Biochemist: A loop asparagine, touched by both antibody chains, stands out in this site on a Streptomyces MarR family protein.

The target sequence is: MSTEQVGTLIHDTELLASCRVVGVHMLLCPQPQTAVQLSKDLGMDRLTVTNALKTLEPRGLVSKDQNGLWIGKPSEPAE

The starting antibody Fv is: VH: EVKLVESGGGLVAPGGSLKLSCAASGFKVDDYFFSWVRQTPEKRLEWVAYIEDDGDPTYYPDTVKGRFTISRDNAKNTLYLQMSSLKSEDTAIYYCIRWESGKSYWGQGTTLTVSS VL: DVLMTQTPLSLPVSLGDQASISCRSSQTLLDKYGFTYLEWYLQKPGQSPKLLIYRVSNRASGVPDRFSGSGSGTDFTLKISRVEAEDLGVYYCFQRSSKPYTFGGGTKLEIK

This is the structural model for those sequences.
Amino acid sequence: MSTEQVGTLIHDTELLASCRVVGVHMLLCPQPQTAVQLSKDLGMDRLTVTNALKTLEPRGLVSKDQNGLWIGKPSEPAE
Amino acid sequence: EVKLVESGGGLVAPGGSLKLSCAASGFKVDDYFFSWVRQTPEKRLEWVAYIEDDGDPTYYPDTVKGRFTISRDNAKNTLYLQMSSLKSEDTAIYYCIRWESGKSYWGQGTTLTVSS
Amino acid sequence: DVLMTQTPLSLPVSLGDQASISCRSSQTLLDKYGFTYLEWYLQKPGQSPKLLIYRVSNRASGVPDRFSGSGSGTDFTLKISRVEAEDLGVYYCFQRSSKPYTFGGGTKLEIK
């Protein structure tokens, strides 16, 4: 997980704050998870979480897998 | 506290139709993924339907596609499996499943027998 | 369709024995995101199946640590370090990496 990706996301003023929070969570916790699990973990309404995920998907930050689970896509650091 | 109770199984002639119900308690069905899995008399397990949480996308194997429909009624907190054009090979115990990453909750099953 | 082949079909054991069950898939279960959706279920007599292991090696909540899963690609193993009477029944592997989702044919763990 790259601090550069977190910084880029937090400062993206084209995104709602809820989208930035969900985006940072998915960078930190990229394992397959459901919108209801995210809602519980973040204390955030499920529809708000779902809309945030759909906003983040075209930006390449999350993907929906073959089971309909959400996966975070952090860039691997160059090392 | 999570509970799933299937019902609606029975004896049906080939070519017939039947609708299975899965009454859920302890949670709201609209937040979760569900599947139907059947167990044949030979004890083989076969996935037959899947419904996602968002927009209710549904998926089926080719063996039942076009004949089976999974659905949910959020007001009744109930899942359904509508089955048509039934064949003898559809004879099985049908389980309703709430699925999560790392958890699955199965009902006790309801039995469908397709026989003349 | 992904064919899941379990061996053995029947595994007679004495209580306290180690047991090992194999599951082989006809194609890799590693998906393009780097995850492998291989699960193990136990069906005890008269009961519905119960999840033991998900994503190859993760124990479901409440599953004793004598159960362990391992493997990658097409070859997977469930091990029970010391079989207890409550472990008897039919074990199924299951894949959700590729539709249609498919089960193995089952392995019956029984007292010899």

Structural biologist: That is target Asn67. All structures and binding effects here are computed, not measured. Numbering runs sequentially along each chain, and residues without a chain label are the target's.

Biochemist: Heavy-chain Asp53 grazes Ala35, while light-chain Tyr37 rests against Pro32, Asp65 and Gln66 and hydrogen-bonds to Asp65. Evaluate heavy-chain D53L/light-chain Y37T: better binder, worse binder, or equivalent?

Structural biologist: A far worse binder, by prediction. No reliable pose emerges, so I can only suspect that threonine is too short to replace the tyrosine.

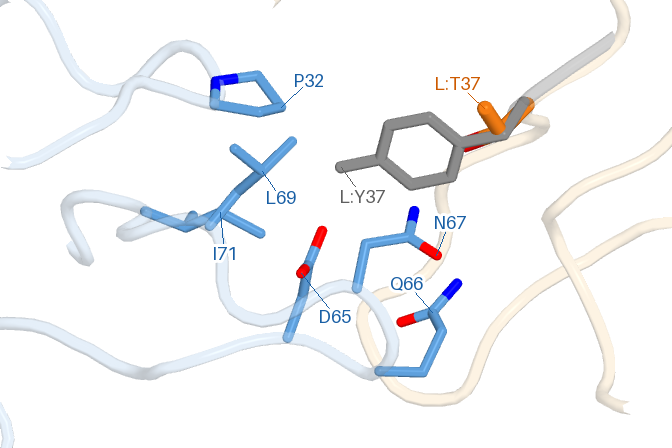
Light-chain Y37T is laid onto the earlier pose near Pro32, Asp65 and Gln66, with the old side chain gray, the new orange and target residues blue. The close-ups each come from a single predicted structure, whose polar contacts are dashed; a bond that most other predictions lack is treated as absent in the text.

Biochemist: Heavy-chain Tyr32 touches Val36, and the backbone of light-chain Ser97 hydrogen-bonds to Gln66. Could heavy-chain Y32L/light-chain S97L weaken the interaction?

Structural biologist: Unlikely; it is predicted to stay similar, so the incumbent stands. Heavy-chain Leu32 still covers Val36. Light-chain Leu97 loses its bond, but the backbone of light-chain Arg96 picks up Gln66, perhaps compensating.

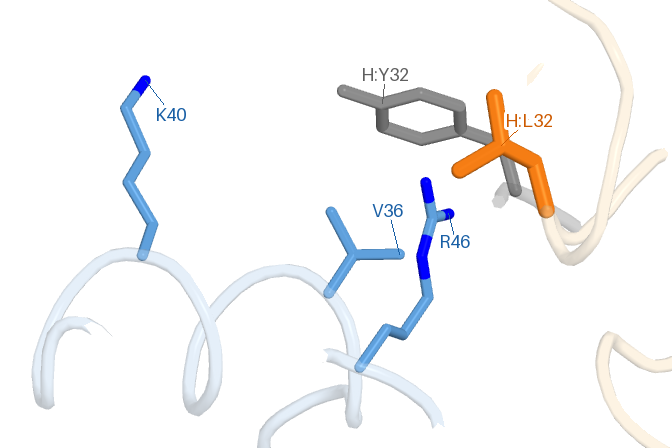
Heavy-chain Y32L is shown with target Val36, Lys40 and Arg46.

Biochemist: Heavy-chain Phe33 lies against Thr34 and Gly68. Is binding impaired by heavy-chain F33V/light-chain Y37V, which also replaces the tyrosine bonded to Asp65?

Structural biologist: Yes, severely impaired in the prediction, with no trustworthy pose. Two small valines probably cannot fill the space of two rings.

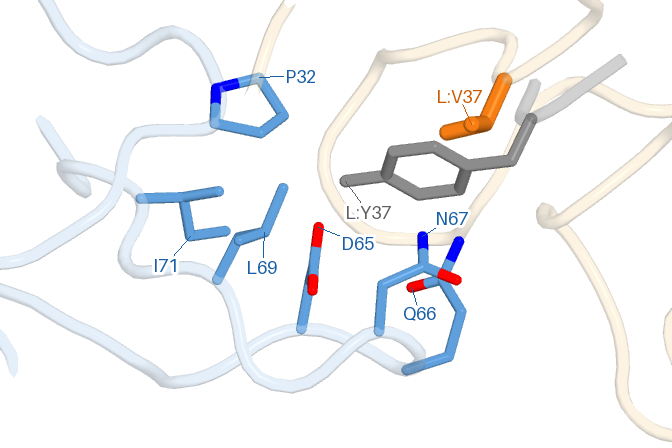
Light-chain Y37V is shown with target Pro32, Asp65 and Gln66.

Biochemist: Light-chain Arg96 leans on Asn67 and bonds to it through its backbone; light-chain Tyr101 hydrogen-bonds to it too. What is your best estimate: does light-chain R96K/Y101F strengthen, weaken or preserve binding?

Structural biologist: Weakens, by this estimate. Lysine keeps the backbone bond but loses the packing, and phenylalanine has no hydroxyl to offer the Asn67 amide. Either loss could contribute.

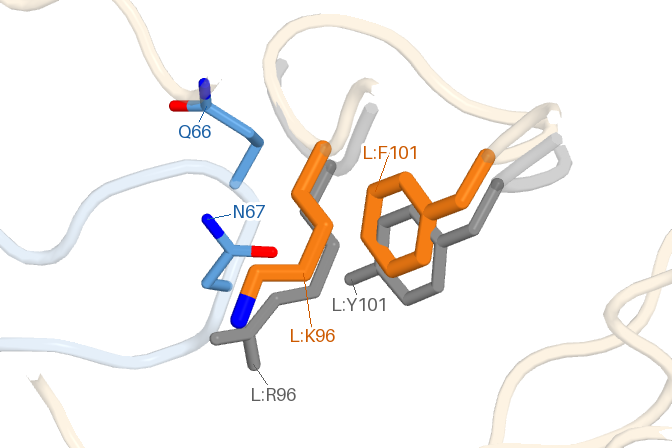
Light-chain R96K/Y101F appears beside target Gln66 and Asn67.

Biochemist: Heavy-chain Asp54 forms a salt bridge with Lys54, light-chain Asp31 bonds to Gln66 near the like-charged Asp65, and light-chain Arg96 holds Asn67. Does heavy-chain D54W with light-chain D31L/R96N leave binding intact?

Structural biologist: Yes, predicted binding is essentially untouched, and the incumbent stays. Tryptophan trades the bridge for packing against helical Leu47 and Thr50. Leucine sheds both the repulsion and the hydrogen bond, while asparagine keeps the Asn67 contacts. Gains and losses may cancel.

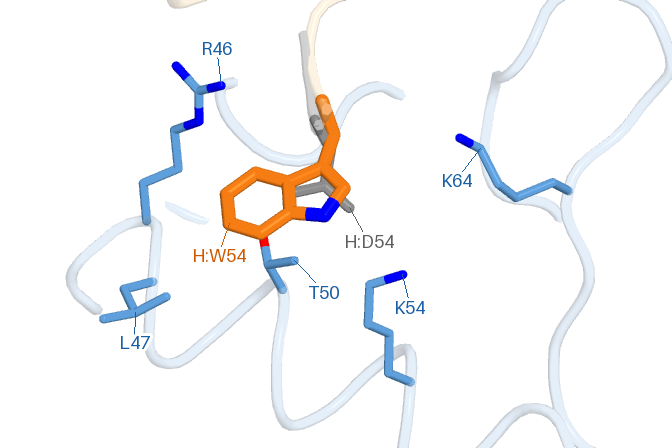
Heavy-chain D54W is shown with target Leu47, Thr50 and Lys54.

Biochemist: Heavy-chain Trp99 has no stable target contact, while light-chain Phe35 meets Gln31, Pro32 and Ile71. Evaluate heavy-chain W99T/light-chain F35L: better, worse, or equivalent?

Structural biologist: A worse binder, as modelled. Leucine keeps Pro32 and Ile71 but loses Gln31, so a ring may cover this patch better. Threonine makes no lasting contact either, though removing tryptophan could unsettle its loop.

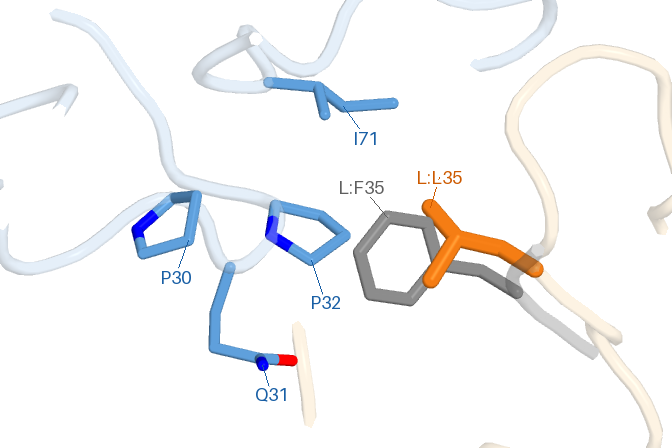
Light-chain F35L appears with target Gln31, Pro32 and Ile71.

Biochemist: Heavy-chain Glu52 pairs with Lys64, and light-chain Asp31 bonds to Gln66. Could heavy-chain E52R/light-chain D31T weaken the interaction?

Structural biologist: Unlikely; computed binding stays similar, and neither replacement is kept. Arginine brings positive charge near Lys64 but rests on Gly68, while threonine only brushes Gln66. Heavy-chain Asp54 switches from Lys54 to Lys64, which may cushion the charge reversal.

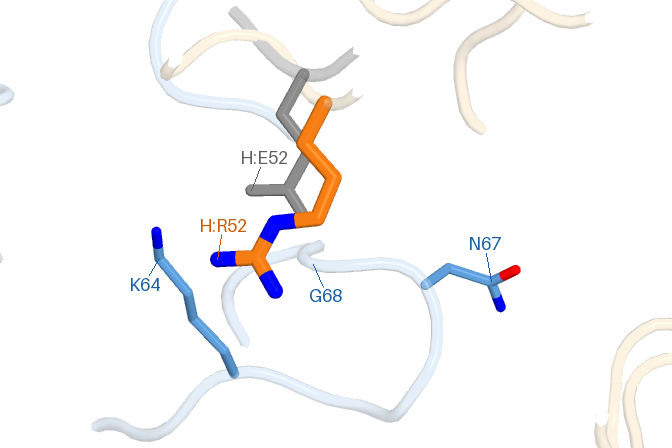
Heavy-chain E52R is shown with target Lys64, Asn67 and Gly68.

Biochemist: Light-chain Arg55 skims Gln31 and Pro32, and light-chain Tyr37 bonds to Asp65. Is binding impaired by light-chain Y37F/R55S?

Structural biologist: Yes, the predicted impairment is large. Phenylalanine touches Pro32 and Leu69 but cannot hydrogen-bond to Asp65, and serine finds no steady partner. I suspect the missing hydroxyl, although this variant doesn't isolate it.

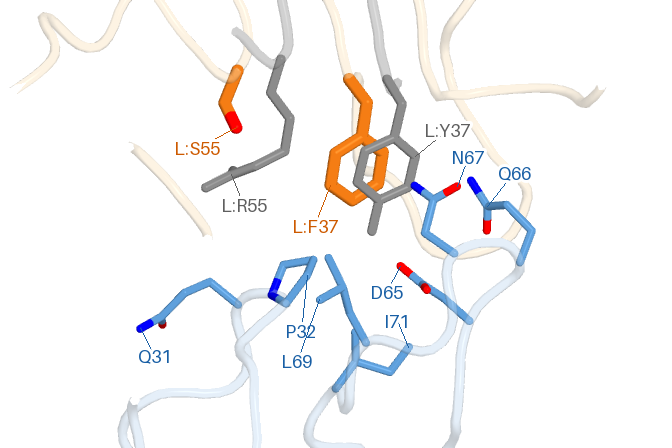
Light-chain Y37F/R55S appears with target Gln31, Pro32, Asp65 and Leu69.

Biochemist: Heavy-chain Asp30 hardly reaches Arg46, and light-chain Phe35 covers Gln31, Pro32 and Ile71. Would you estimate that heavy-chain D30Q/light-chain F35Y strengthens, weakens or preserves binding?

Structural biologist: Strengthens, by this estimate, making this variant the incumbent. Both new residues keep the old contacts. Heavy-chain Asp53 gains a salt bridge to Arg46, but that also appears in variants that don't improve, so the contacts leave the gain unexplained.

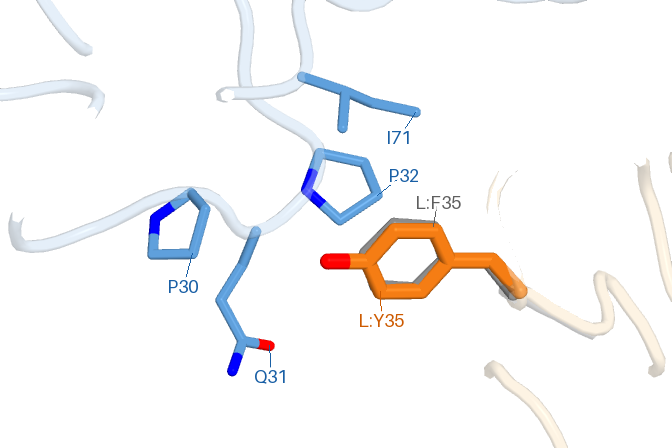
Light-chain F35Y is shown with target Gln31, Pro32 and Ile71.

Biochemist: Light-chain Tyr33 lies across the strand residues Ser63, Asp65 and Ile71. Light-chain Tyr37 now touches Leu69 along with Pro32 and Asp65. Does light-chain Y33L/Y37R leave binding intact?

Structural biologist: No, it is expected to impair binding. Leucine loses Ser63. Arginine forms a salt bridge with Asp65 but gives up the ring's packing, suggesting that matching the charge is not enough.

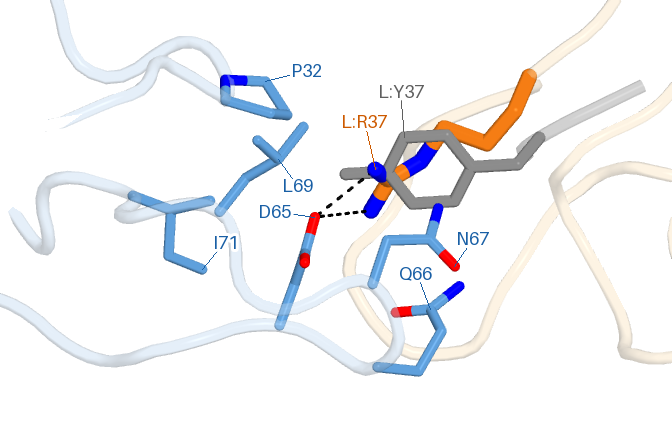
Light-chain Y37R appears with target Pro32, Asp65 and Leu69.

Biochemist: Heavy-chain Phe33 meets Thr34 and Gly68, and light-chain Tyr33 covers those same strand residues. Evaluate heavy-chain F33Y/light-chain Y33S: better, worse, or equivalent?

Structural biologist: Equivalent, by prediction, so the incumbent holds. The new tyrosine adds contact with Leu69 and a hydrogen bond to the Gly68 backbone, while serine scarcely reaches Asp65 and Ile71. One may offset the other.

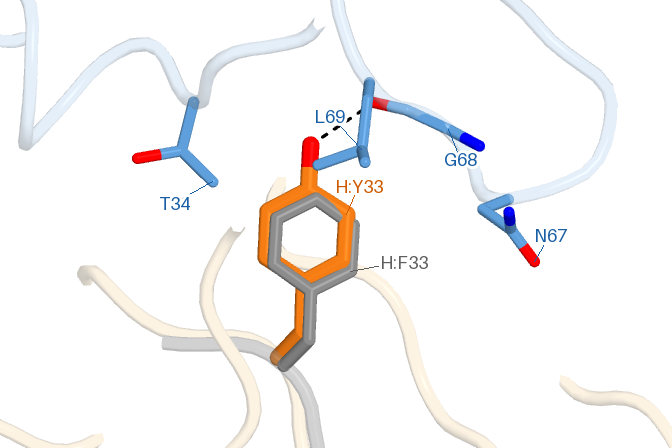
Heavy-chain F33Y is shown with target Thr34, Gly68 and Leu69.

Biochemist: In this incumbent, heavy-chain Trp99 touches Leu69, and light-chain Tyr37 still bonds to Asp65. Could heavy-chain W99E/light-chain Y37F weaken the interaction?

Structural biologist: Yes, it is predicted to weaken it greatly. There is no dependable pose to inspect, but losing the hydroxyl and putting a charge beside hydrophobic Leu69 are both plausible costs.

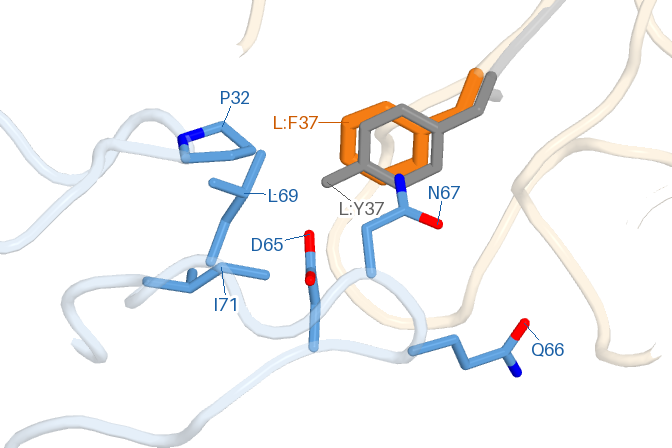
Light-chain Y37F appears with target Pro32, Asp65 and Leu69.

Biochemist: Heavy-chain Ser101 hydrogen-bonds to the Pro32 backbone, and light-chain Tyr33 spans Ser63, Asp65 and Ile71. Is binding impaired by heavy-chain S101G/light-chain Y33H?

Structural biologist: Not at all; predicted binding is enhanced, and this becomes the incumbent. Glycine loses the bond and just brushes Leu69, while histidine keeps Asp65 and Ile71. Heavy-chain Phe33 gains Leu69 and heavy-chain Trp99 gains Asn67, so the target loop may sit more snugly. Neither replacement can take sole credit.

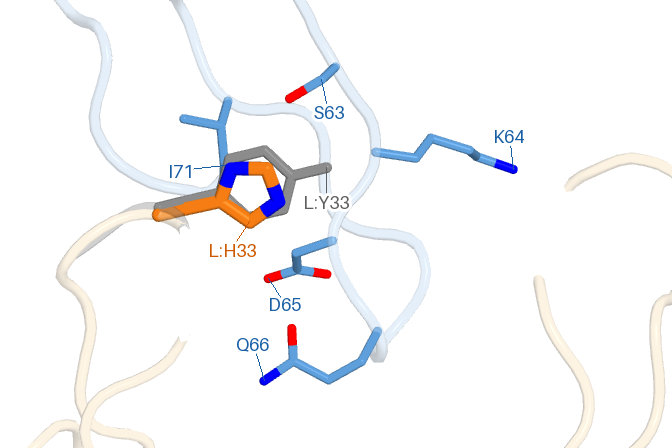
Light-chain Y33H is shown with target Ser63, Asp65 and Ile71.

Biochemist: Heavy-chain Asp54 pairs with Lys54, heavy-chain Glu100 grazes Thr34, and light-chain Tyr37 contacts Pro32, Asp65, Gln66 and Leu69. By your best estimate, does heavy-chain D54E/E100S with light-chain Y37R strengthen, weaken or preserve binding?

Structural biologist: Weakens, by this estimate. The new glutamate pairs with Arg46 instead, and serine still grazes Thr34. Arginine bridges to Asp65 and touches Pro32 but misses Gln66 and Leu69, again suggesting a poorer fit than tyrosine.

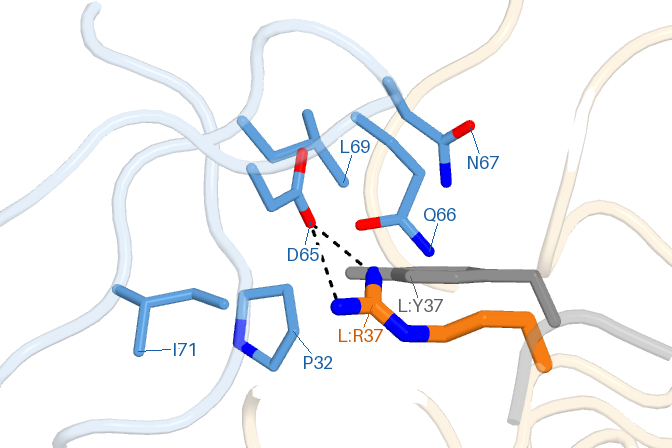
Light-chain Y37R appears with target Pro32, Asp65, Gln66 and Leu69.

Biochemist: Heavy-chain Phe33 covers Thr34, Gly68 and Leu69, heavy-chain Gly101 brushes Leu69, and light-chain Arg96 holds Asn67. Does heavy-chain F33M/G101S with light-chain R96A leave binding intact?

Structural biologist: Yes, and it is predicted to improve it, so all three are kept. Methionine retains Gly68 and Leu69, the restored serine only skims Leu69, and alanine keeps the backbone bond to Asn67. New packing joins heavy-chain Glu52 to Gly68, heavy-chain Glu100 to Thr34, and light-chain Tyr101 to Asn67. Trimming bulk may let these neighbours settle closer.

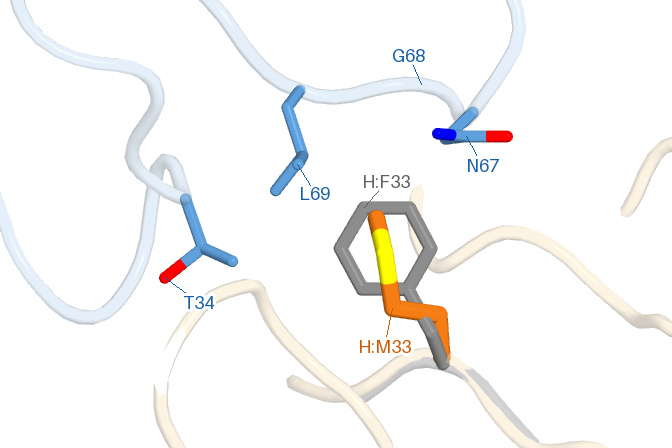
Heavy-chain F33M is shown with target Thr34, Gly68 and Leu69.

Biochemist: Which design is best overall?

Structural biologist: This incumbent, predicted to bind far better than the start. It carries heavy-chain D30Q/F33M and light-chain Y33H/F35Y/R96A.

Its sequence is: VH: EVKLVESGGGLVAPGGSLKLSCAASGFKVQDYMFSWVRQTPEKRLEWVAYIEDDGDPTYYPDTVKGRFTISRDNAKNTLYLQMSSLKSEDTAIYYCIRWESGKSYWGQGTTLTVSS VL: DVLMTQTPLSLPVSLGDQASISCRSSQTLLDKHGYTYLEWYLQKPGQSPKLLIYRVSNRASGVPDRFSGSGSGTDFTLKISRVEAEDLGVYYCFQASSKPYTFGGGTKLEIK

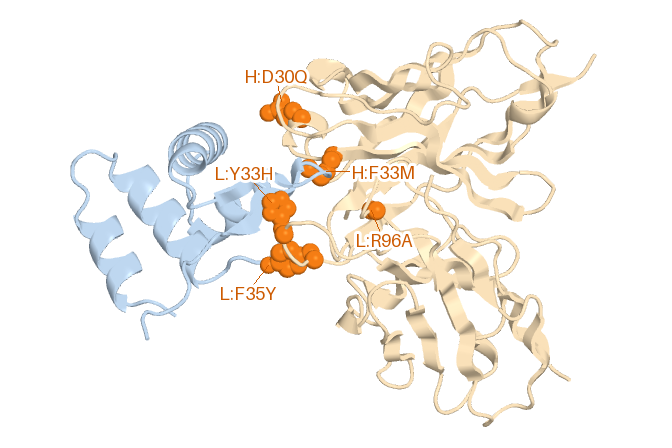
The whole final complex has the target pale blue, the binder pale orange, and side chains that differ from the start as orange spheres.

Biochemist: What does this target want from a binder?

Structural biologist: The predictions favor a close grip on the stretch from Asp65 to Leu69. Above all, they favor light-chain Tyr37, with a ring for Pro32 and Leu69 and a hydroxyl for Asp65. Every variant replacing it fares worse, though always alongside other replacements. Asn67 takes hydrogen bonds from heavy-chain Tyr50, light-chain Tyr101 and the backbone at light-chain 96, where a small side chain suffices.

Around that core, they favor rings at light-chain 33 and 35 against Ile71, histidine and tyrosine in the best design, and hydrophobic heavy-chain Met33 and Trp99 against Leu69. Acidic residues at heavy-chain 31 and 52 to 54 meet Arg46, Lys54 and Lys64, although heavy-chain 52 and 54 appear tolerant of change.

With the same caution about combined replacements, the predictions argue against shrinking light-chain Tyr37, swapping it for arginine, stripping the hydroxyl from it or from light-chain Tyr101, and removing the rings at light-chain 35 and heavy-chain 99.